Minibinder design against a Bordetella lysozyme inhibitor LprI-like N-terminal domain-containing protein

Target sequence: MNACEAAIGNQPRTAMQACLSSRLKNAQENLQRAYARARDELKAIDSSATPHALQALKASRESFNVFMDKECKRQGAAMLGGSGSGDVELACQVALTRWRADALRQD

Starting binder sequence: MSEEIAEEIEALMKMLEAFQQMREAAREELRAVSALSGSGGSSAKQRKLRERLERMIRVAESQMESIREFLERVLEESSASS

Structure prediction before any mutation:
Amino acid sequence: MNACEAAIGNQPRTAMQACLSSRLKNAQENLQRAYARARDELKAIDSSATPHALQALKASRESFNVFMDKECKRQGAAMLGGSGSGDVELACQVALTRWRADALRQD
Amino acid sequence: MSEEIAEEIEALMKMLEAFQQMREAAREELRAVSALSGSGGSSAKQRKLRERLERMIRVAESQMESIREFLERVLEESSASS
Repeated sequence: MNACEAAIGNQPRTAMQACLSSRLKNAQENLQRAYARARDELKAIDSSATPHALQALKASRESFNVFMDKECKRQGAAMLGGSGSGDVELACQVALTRWRADALRQD
Repeated sequence: MSEEIAEEIEALMKMLEAFQQMREAAREELRAVSALSGSGGSSAKQRKLRERLERMIRVAESQMESIREFLERVLEESSASS
């Protein structure tokens, strides 16, 4: 479900891109905070497992970016052009970015 | 199945492998810490290390579960489109 549909209500559809872009920027900032906190916590442990955990965080971050880019472009392409294609891609990015940030914050 | 879907699967598999390695490293360290404690008590430092290692395992397992769910959906889509 696209939360921006509820938020813009009766506004013109061009407001959808602005709403989604704002939500994406916020979600990206939250994700970067989640990555930074996770990295700092792992460094503080300073155990033999710490290097593997840091490497896993880095590798998973890189792989997540590839996955999100491919998946959201594929969802947008399924709209076969038009203004709905860009909205679908942005909404996908918001959802996946939020999902990733939430998963990293679980503790 | 398209080249784009194959790349998505590869990315999800790399994420899964990364967290599997994290989990196994934490499990190995946890076994070593537990063996040193034996039947005696453990220090506050050892208890804190165990607690953090257990958390790393839970995080890795939660991430692996979510990645598997996404992987299953992508694989179902590739089967339906072939």

All structures here were modeled, and every effect on binding is a prediction drawn from them rather than a measurement.

Trial 1. E7N+E8Q+K14F changed the binder's first helix. E7 had formed a salt bridge with target K70, E8 had lain against target F67, K70 and E71 while pairing with R74, and K14 had only grazed target S63. With these mutations, predicted affinity fell sharply. The model could not place the variant reliably, so its contacts were unknown. Removing two acids that faced basic target residues may have contributed, but their effects could not be separated from that of K14F. The starting binder remained the working design.

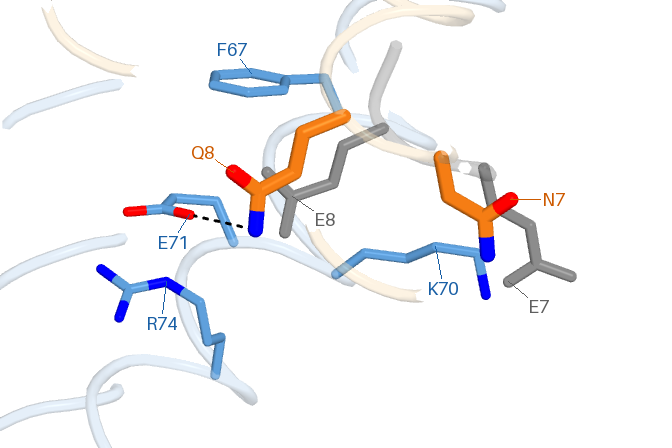
Binder mutations E7N and E8Q by target F67, K70, E71 and R74, with old side chains in gray, new ones in orange and target residues in blue. Only one of the repeated predictions is pictured each time, with dashes for its possible hydrogen bonds; a bond that most other predictions lack is treated as absent in the text.

Trial 2. M22Q replaced a methionine in the first helix that had rested on target A53 and A56. According to the model, it likely had little effect on binding. The glutamine still touched A53, though no longer A56. Its similar length may have let it cover enough of this shallow alanine patch despite being more polar. The mutation was not kept.

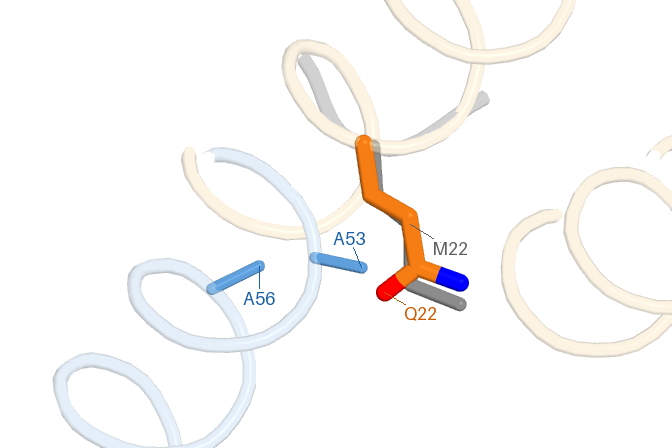
Binder mutation M22Q by target A53 and A56.

Trial 3. E29A+R52F+S66G involved both binder helices. E29, in the first, had hydrogen-bonded to target loop residue S48, while R52 and S66, in the second, had leaned on target I45 and W99 respectively. Computed binding came out weaker than for the working design, and no dependable bound structure emerged. Alanine cannot make the side-chain hydrogen bond and glycine tends to destabilize helices, but no single mutation could be blamed. All three were discarded.

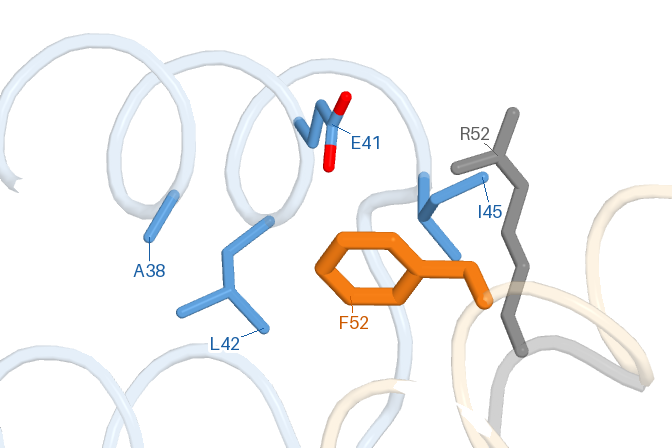
Binder mutation R52F by target A38, E41, L42 and I45.

Trial 4. R52K+S62R altered the second helix, where R52 had touched target I45 and S62 had had no lasting contact with the target. With this pair, predicted affinity rose. K52 kept the contact with I45, and R62 just reached target Q106 and D107. A positive charge near the acidic D107 might have helped, although that contact was faint and neither mutation was tried alone. The variant became the working design.

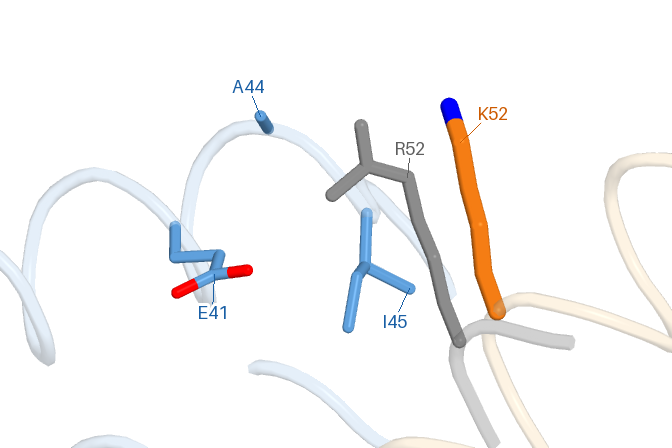
Binder mutation R52K by target E41, A44 and I45.

Trial 5. I5P+E7Q lay near the binder's N-terminus. I5 had brushed target R74, and E7 had held its salt bridge to target K70. The model indicated that binding likely stayed about the same. P5 made no persistent target contact, while Q7 lay against K70 and hydrogen-bonded to it. A neutral partner therefore seemed adequate for this lysine, and a proline so close to the start of the helix may have disturbed little. Neither mutation was carried forward.

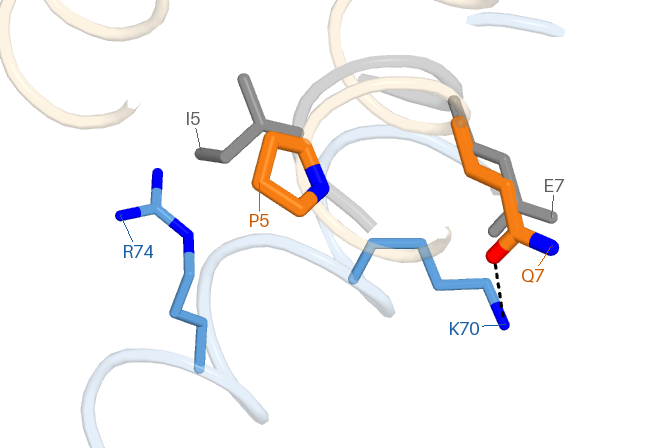
Binder mutations I5P and E7Q by target K70 and R74.

Trial 6. Q63L replaced a glutamine in the second helix that had touched target A103 and hydrogen-bonded both to its backbone and to target R100. Modeled binding came out weaker than for the working design. The leucine kept the contact with A103 but made neither hydrogen bond. This part of the target probably needed a polar partner, which a hydrocarbon side chain of similar size could not supply. Q63 stayed.

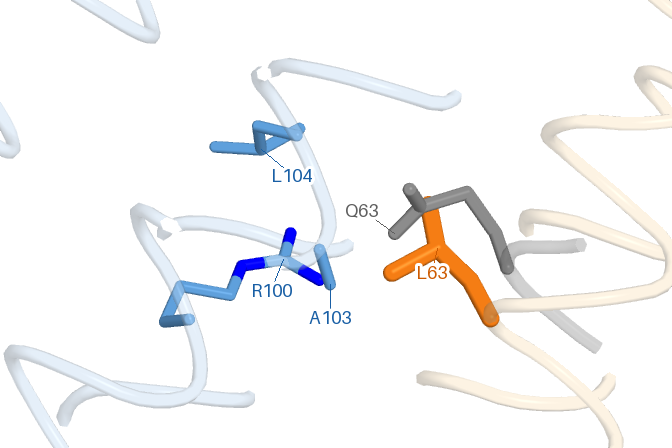
Binder mutation Q63L by target R100, A103 and L104.

Trial 7. E29F changed the glutamate that had sat against target S47 and hydrogen-bonded to target S48. With this mutation, predicted affinity dropped steeply. The ring lay against target I45, S47 and A49, and binder L53 gained a contact with I45. Further back along the first helix, binder A18 lost target A56 and binder A25 lost target A49. In this sequence, accommodating the ring may have shifted the helix away from the target. The working design was unchanged.

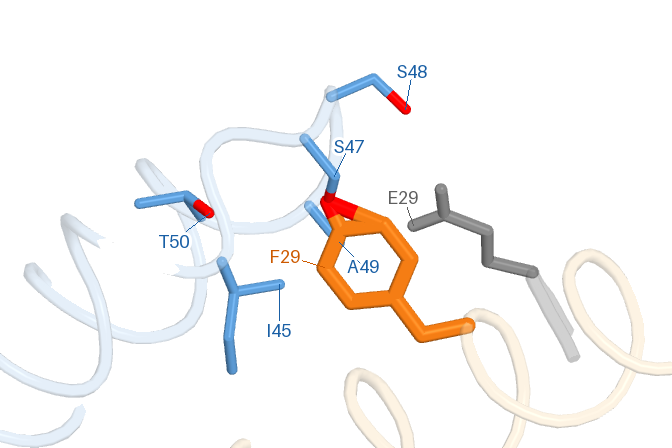
Binder mutation E29F by target I45, S47, S48, A49 and T50.

Trial 8. E8M+K52L+F70D touched three separate sites. E8 had contacted target F67, K70 and E71 and paired with R74, K52 had rested on target I45, and F70, in the second helix, had nestled against target F67, L96 and W99. According to the model, the combination likely weakened binding greatly. There was no trustworthy pose to inspect. An aspartate facing three hydrophobic residues was a plausible cause, since burying a charge is costly, but the other two mutations may have shared in the loss. None was kept.

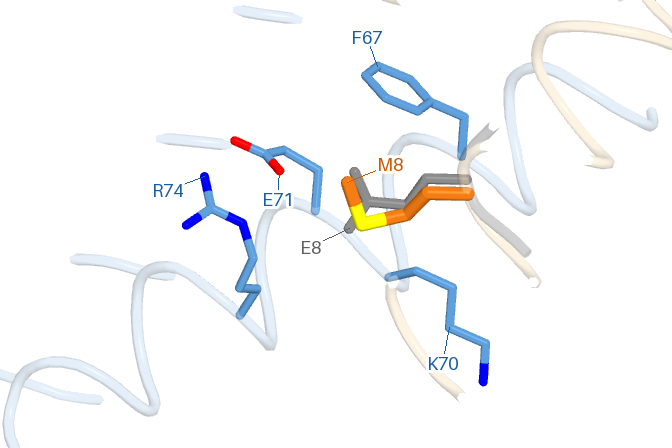
Binder mutation E8M by target F67, K70, E71 and R74.

Trial 9. E7P+E8F+S66N replaced the two glutamates that had paired with target K70 and R74, along with the serine beside target W99. Computed binding came out far weaker than for the working design, and the binder's placement was again uncertain. Proline at position 7 lay deeper in the helix than at position 5 and may have disrupted it, while both salt bridges were removed at once. These causes could not be told apart, and the variant was dropped.

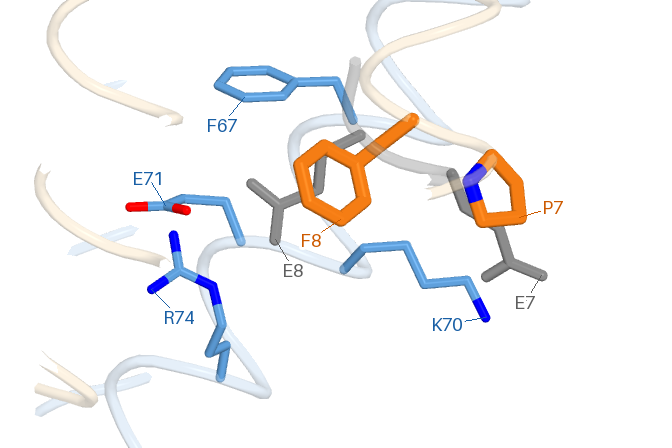
Binder mutations E7P and E8F by target F67, K70, E71 and R74, with the variant overlaid on the earlier design's pose.

Trial 10. E8I changed only the glutamate that had lain along target F67, K70 and E71, attracted to R74 but close to the like charge of E71. With this mutation, predicted affinity held roughly steady. The isoleucine touched all four target residues. Nonpolar contact and relief from the repulsion may have offset the lost salt bridge. This suggested that losing the charge at position 8 did not by itself explain trials 1, 8 and 9. E8 was retained.

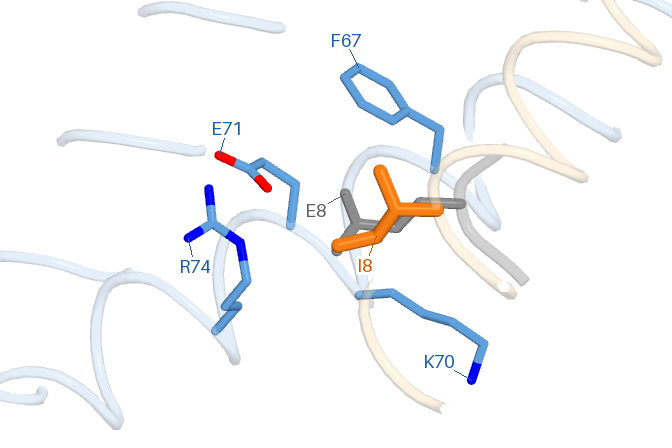
Binder mutation E8I by target F67, K70, E71 and R74.

Trial 11. F19Y+M56V+V59I changed the middle of the interface. F19, in the first helix, had rested on target S60. In the second helix, M56 had reached target L42, I45 and A53, and V59 had skimmed target Q106. The model indicated that the set likely strengthened binding. Y19 stayed against S60 and added hydrogen bonds to S60 and target R100, the shorter V56 touched only I45, and I59 met target D107. The tyrosine hydroxyl offered a reasonable explanation, as it found polar partners while the ring kept its contact, but its share was not isolated. All three mutations entered the working design.

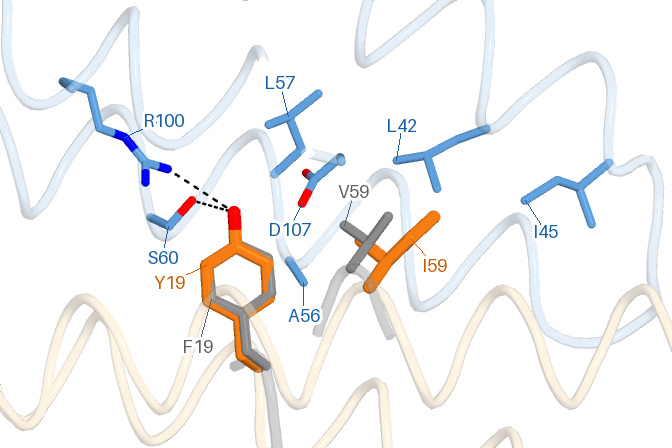
Binder mutations F19Y and V59I by target L42, I45, A56, L57, S60, R100 and D107.

Trial 12. E29F was tried again, now in a binder carrying Y19, V56 and I59. The glutamate had touched target S48 and hydrogen-bonded to it. Modeled binding came out stronger than for the working design. The ring now lay against target S48, A49 and H52, rather than toward I45 as in trial 7, and the first helix kept its other contacts, although binder R62 lost touch with target Q106. The mutations of trial 11 had presumably changed the local fit enough for the ring to settle by H52. F29 was carried forward.

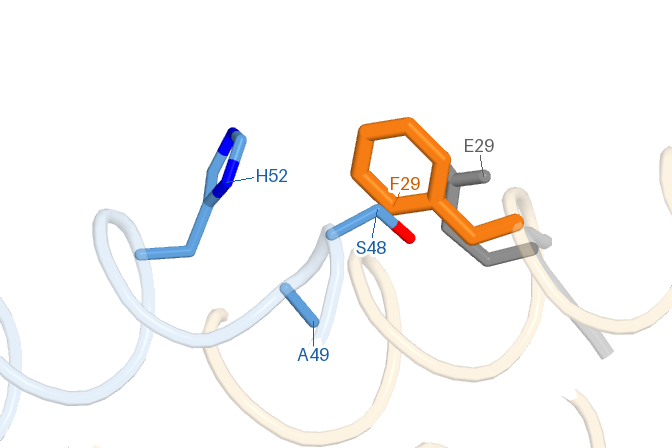
Binder mutation E29F by target S48, A49 and H52.

Trial 13. F29L+F70Y changed two binder phenylalanines. F29 had covered target S48, A49 and H52, and F70 had sat against target F67, L96 and W99. With this pair, predicted affinity fell a long way. L29 kept S48 and A49 but lost H52, while Y70 touched the same three residues as before. New hydrogen bonds appeared from binder K52 to the backbone of target I45 and from binder S66 to W99, evidently without compensating. The lost H52 contact, a hydroxyl in the hydrophobic patch, or both may have been responsible. The pair was discarded.

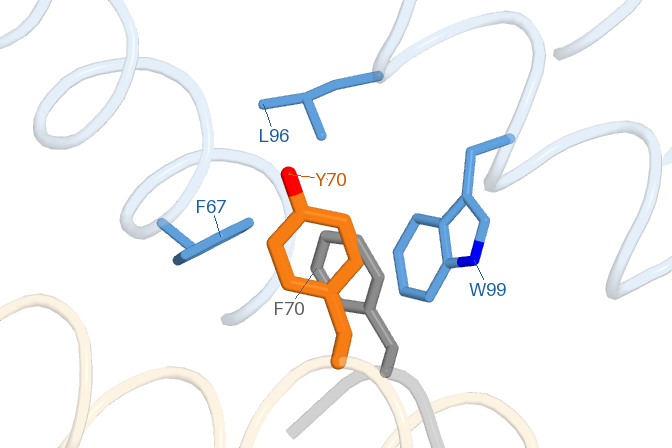
Binder mutation F70Y by target F67, L96 and W99.

Trial 14. A11S added a hydroxyl to a small residue in the first helix that had fitted against target V66 and F67. According to the model, it likely reduced binding severely. The serine kept F67 but lost V66, and binder Q63 lost a hydrogen bond to target D107. A polar group was probably ill suited to this close, nonpolar contact, and serine also favors helices less than alanine does. A11 stayed.

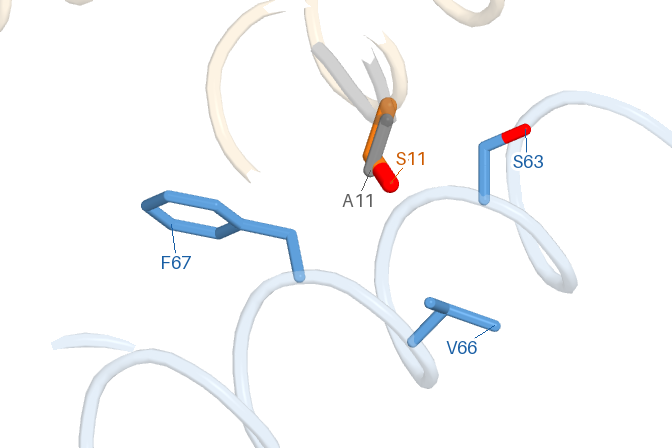
Binder mutation A11S by target S63, V66 and F67.

Trial 15. M22Q+F70M replaced the methionine on target A53 and A56 and the phenylalanine against target F67, L96 and W99. Computed binding came out stronger than for the working design. Both new residues kept those contacts. Binder Y19 also reached target A56 and binder V74 reached target F67, while binder E77 came near the like-charged target E71. Flexible, nonpolar methionine may have let the helices settle closer. M22Q had made little difference in trial 2, which pointed toward F70M, but the surrounding sequence had since changed, so the credit remained uncertain. Both joined the working design.

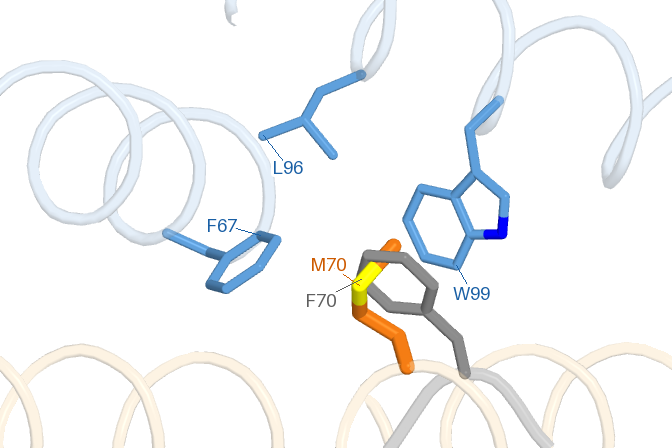
Binder mutation F70M by target F67, L96 and W99.

Trial 16. L12V+S66W shortened a leucine in the first helix that had touched target F67 and enlarged a serine in the second that had only glanced off target W99 and A103. With these mutations, predicted affinity stayed about level. V12 still met F67, and W66 spread across target W99, D102, A103 and Q106. The added surface may have contributed little, or a gain at one position may have canceled a loss at the other. Neither was kept.

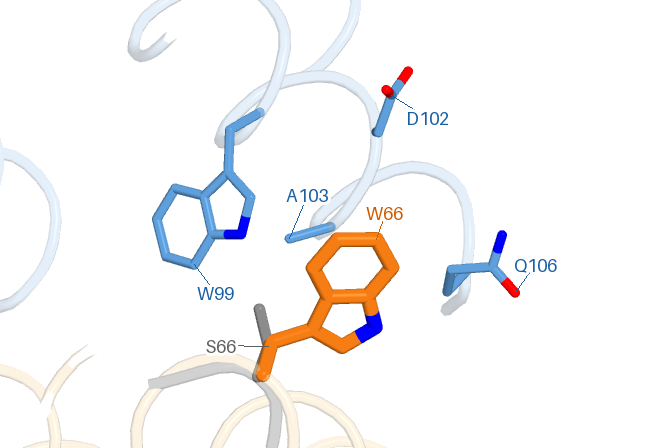
Binder mutation S66W by target W99, D102, A103 and Q106.

The best design overall was the one from trial 15, carrying F19Y+M22Q+E29F+R52K+M56V+V59I+S62R+F70M. It was predicted to bind far more strongly than the starting binder, and its interface was modeled with confidence.

Final binder sequence: MSEEIAEEIEALMKMLEAYQQQREAAREFLRAVSALSGSGGSSAKQRKLREKLERVIRIAERQMESIREMLERVLEESSASS

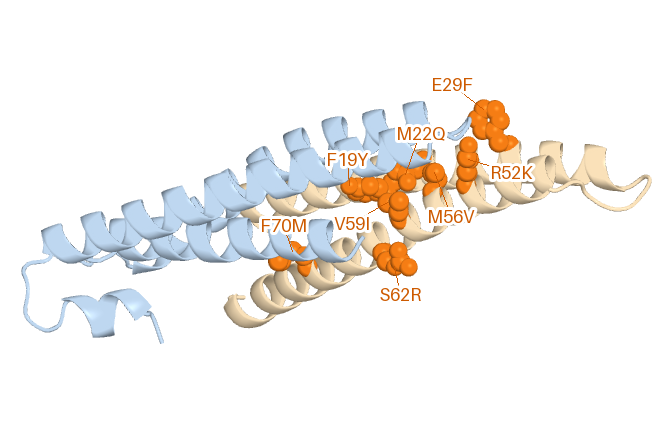
The whole final complex, with the target in pale blue, the binder in pale orange and side chains that differ from the start as orange spheres.

The predictions favored nonpolar side chains around target V66, F67, L96 and W99: a small alanine at binder position 11 and methionine at 70, supported by L12 and V74. Near target S60, R100, A103 and D107 they favored hydrogen-bonding partners, namely glutamine at binder position 63 and, as part of a combined change, tyrosine at 19. Binder M15 lay over target S60, S63 and F64 throughout but was never varied. Toward the target's loop, the preferred design placed binder K52 and V56 against target I45 and binder F29 by target S48 and A49, with the ring helping only once Y19, V56 and I59 were present. Binder E7 and E8 paired with target K70 and R74, though each separately could give way to a suitable neutral residue, and positions 22 and 66 also showed some latitude.

The predictions argued against a hydroxyl at binder position 11 and a purely nonpolar residue at 63. Less certainly, because these came only in combinations, they disfavored a charge or hydroxyl at 70, leucine in place of F29, and replacing both E7 and E8 at once. Extra contacts alone did not reliably improve predicted binding, and a bulky residue beside the target's loop had to be judged together with its neighbors.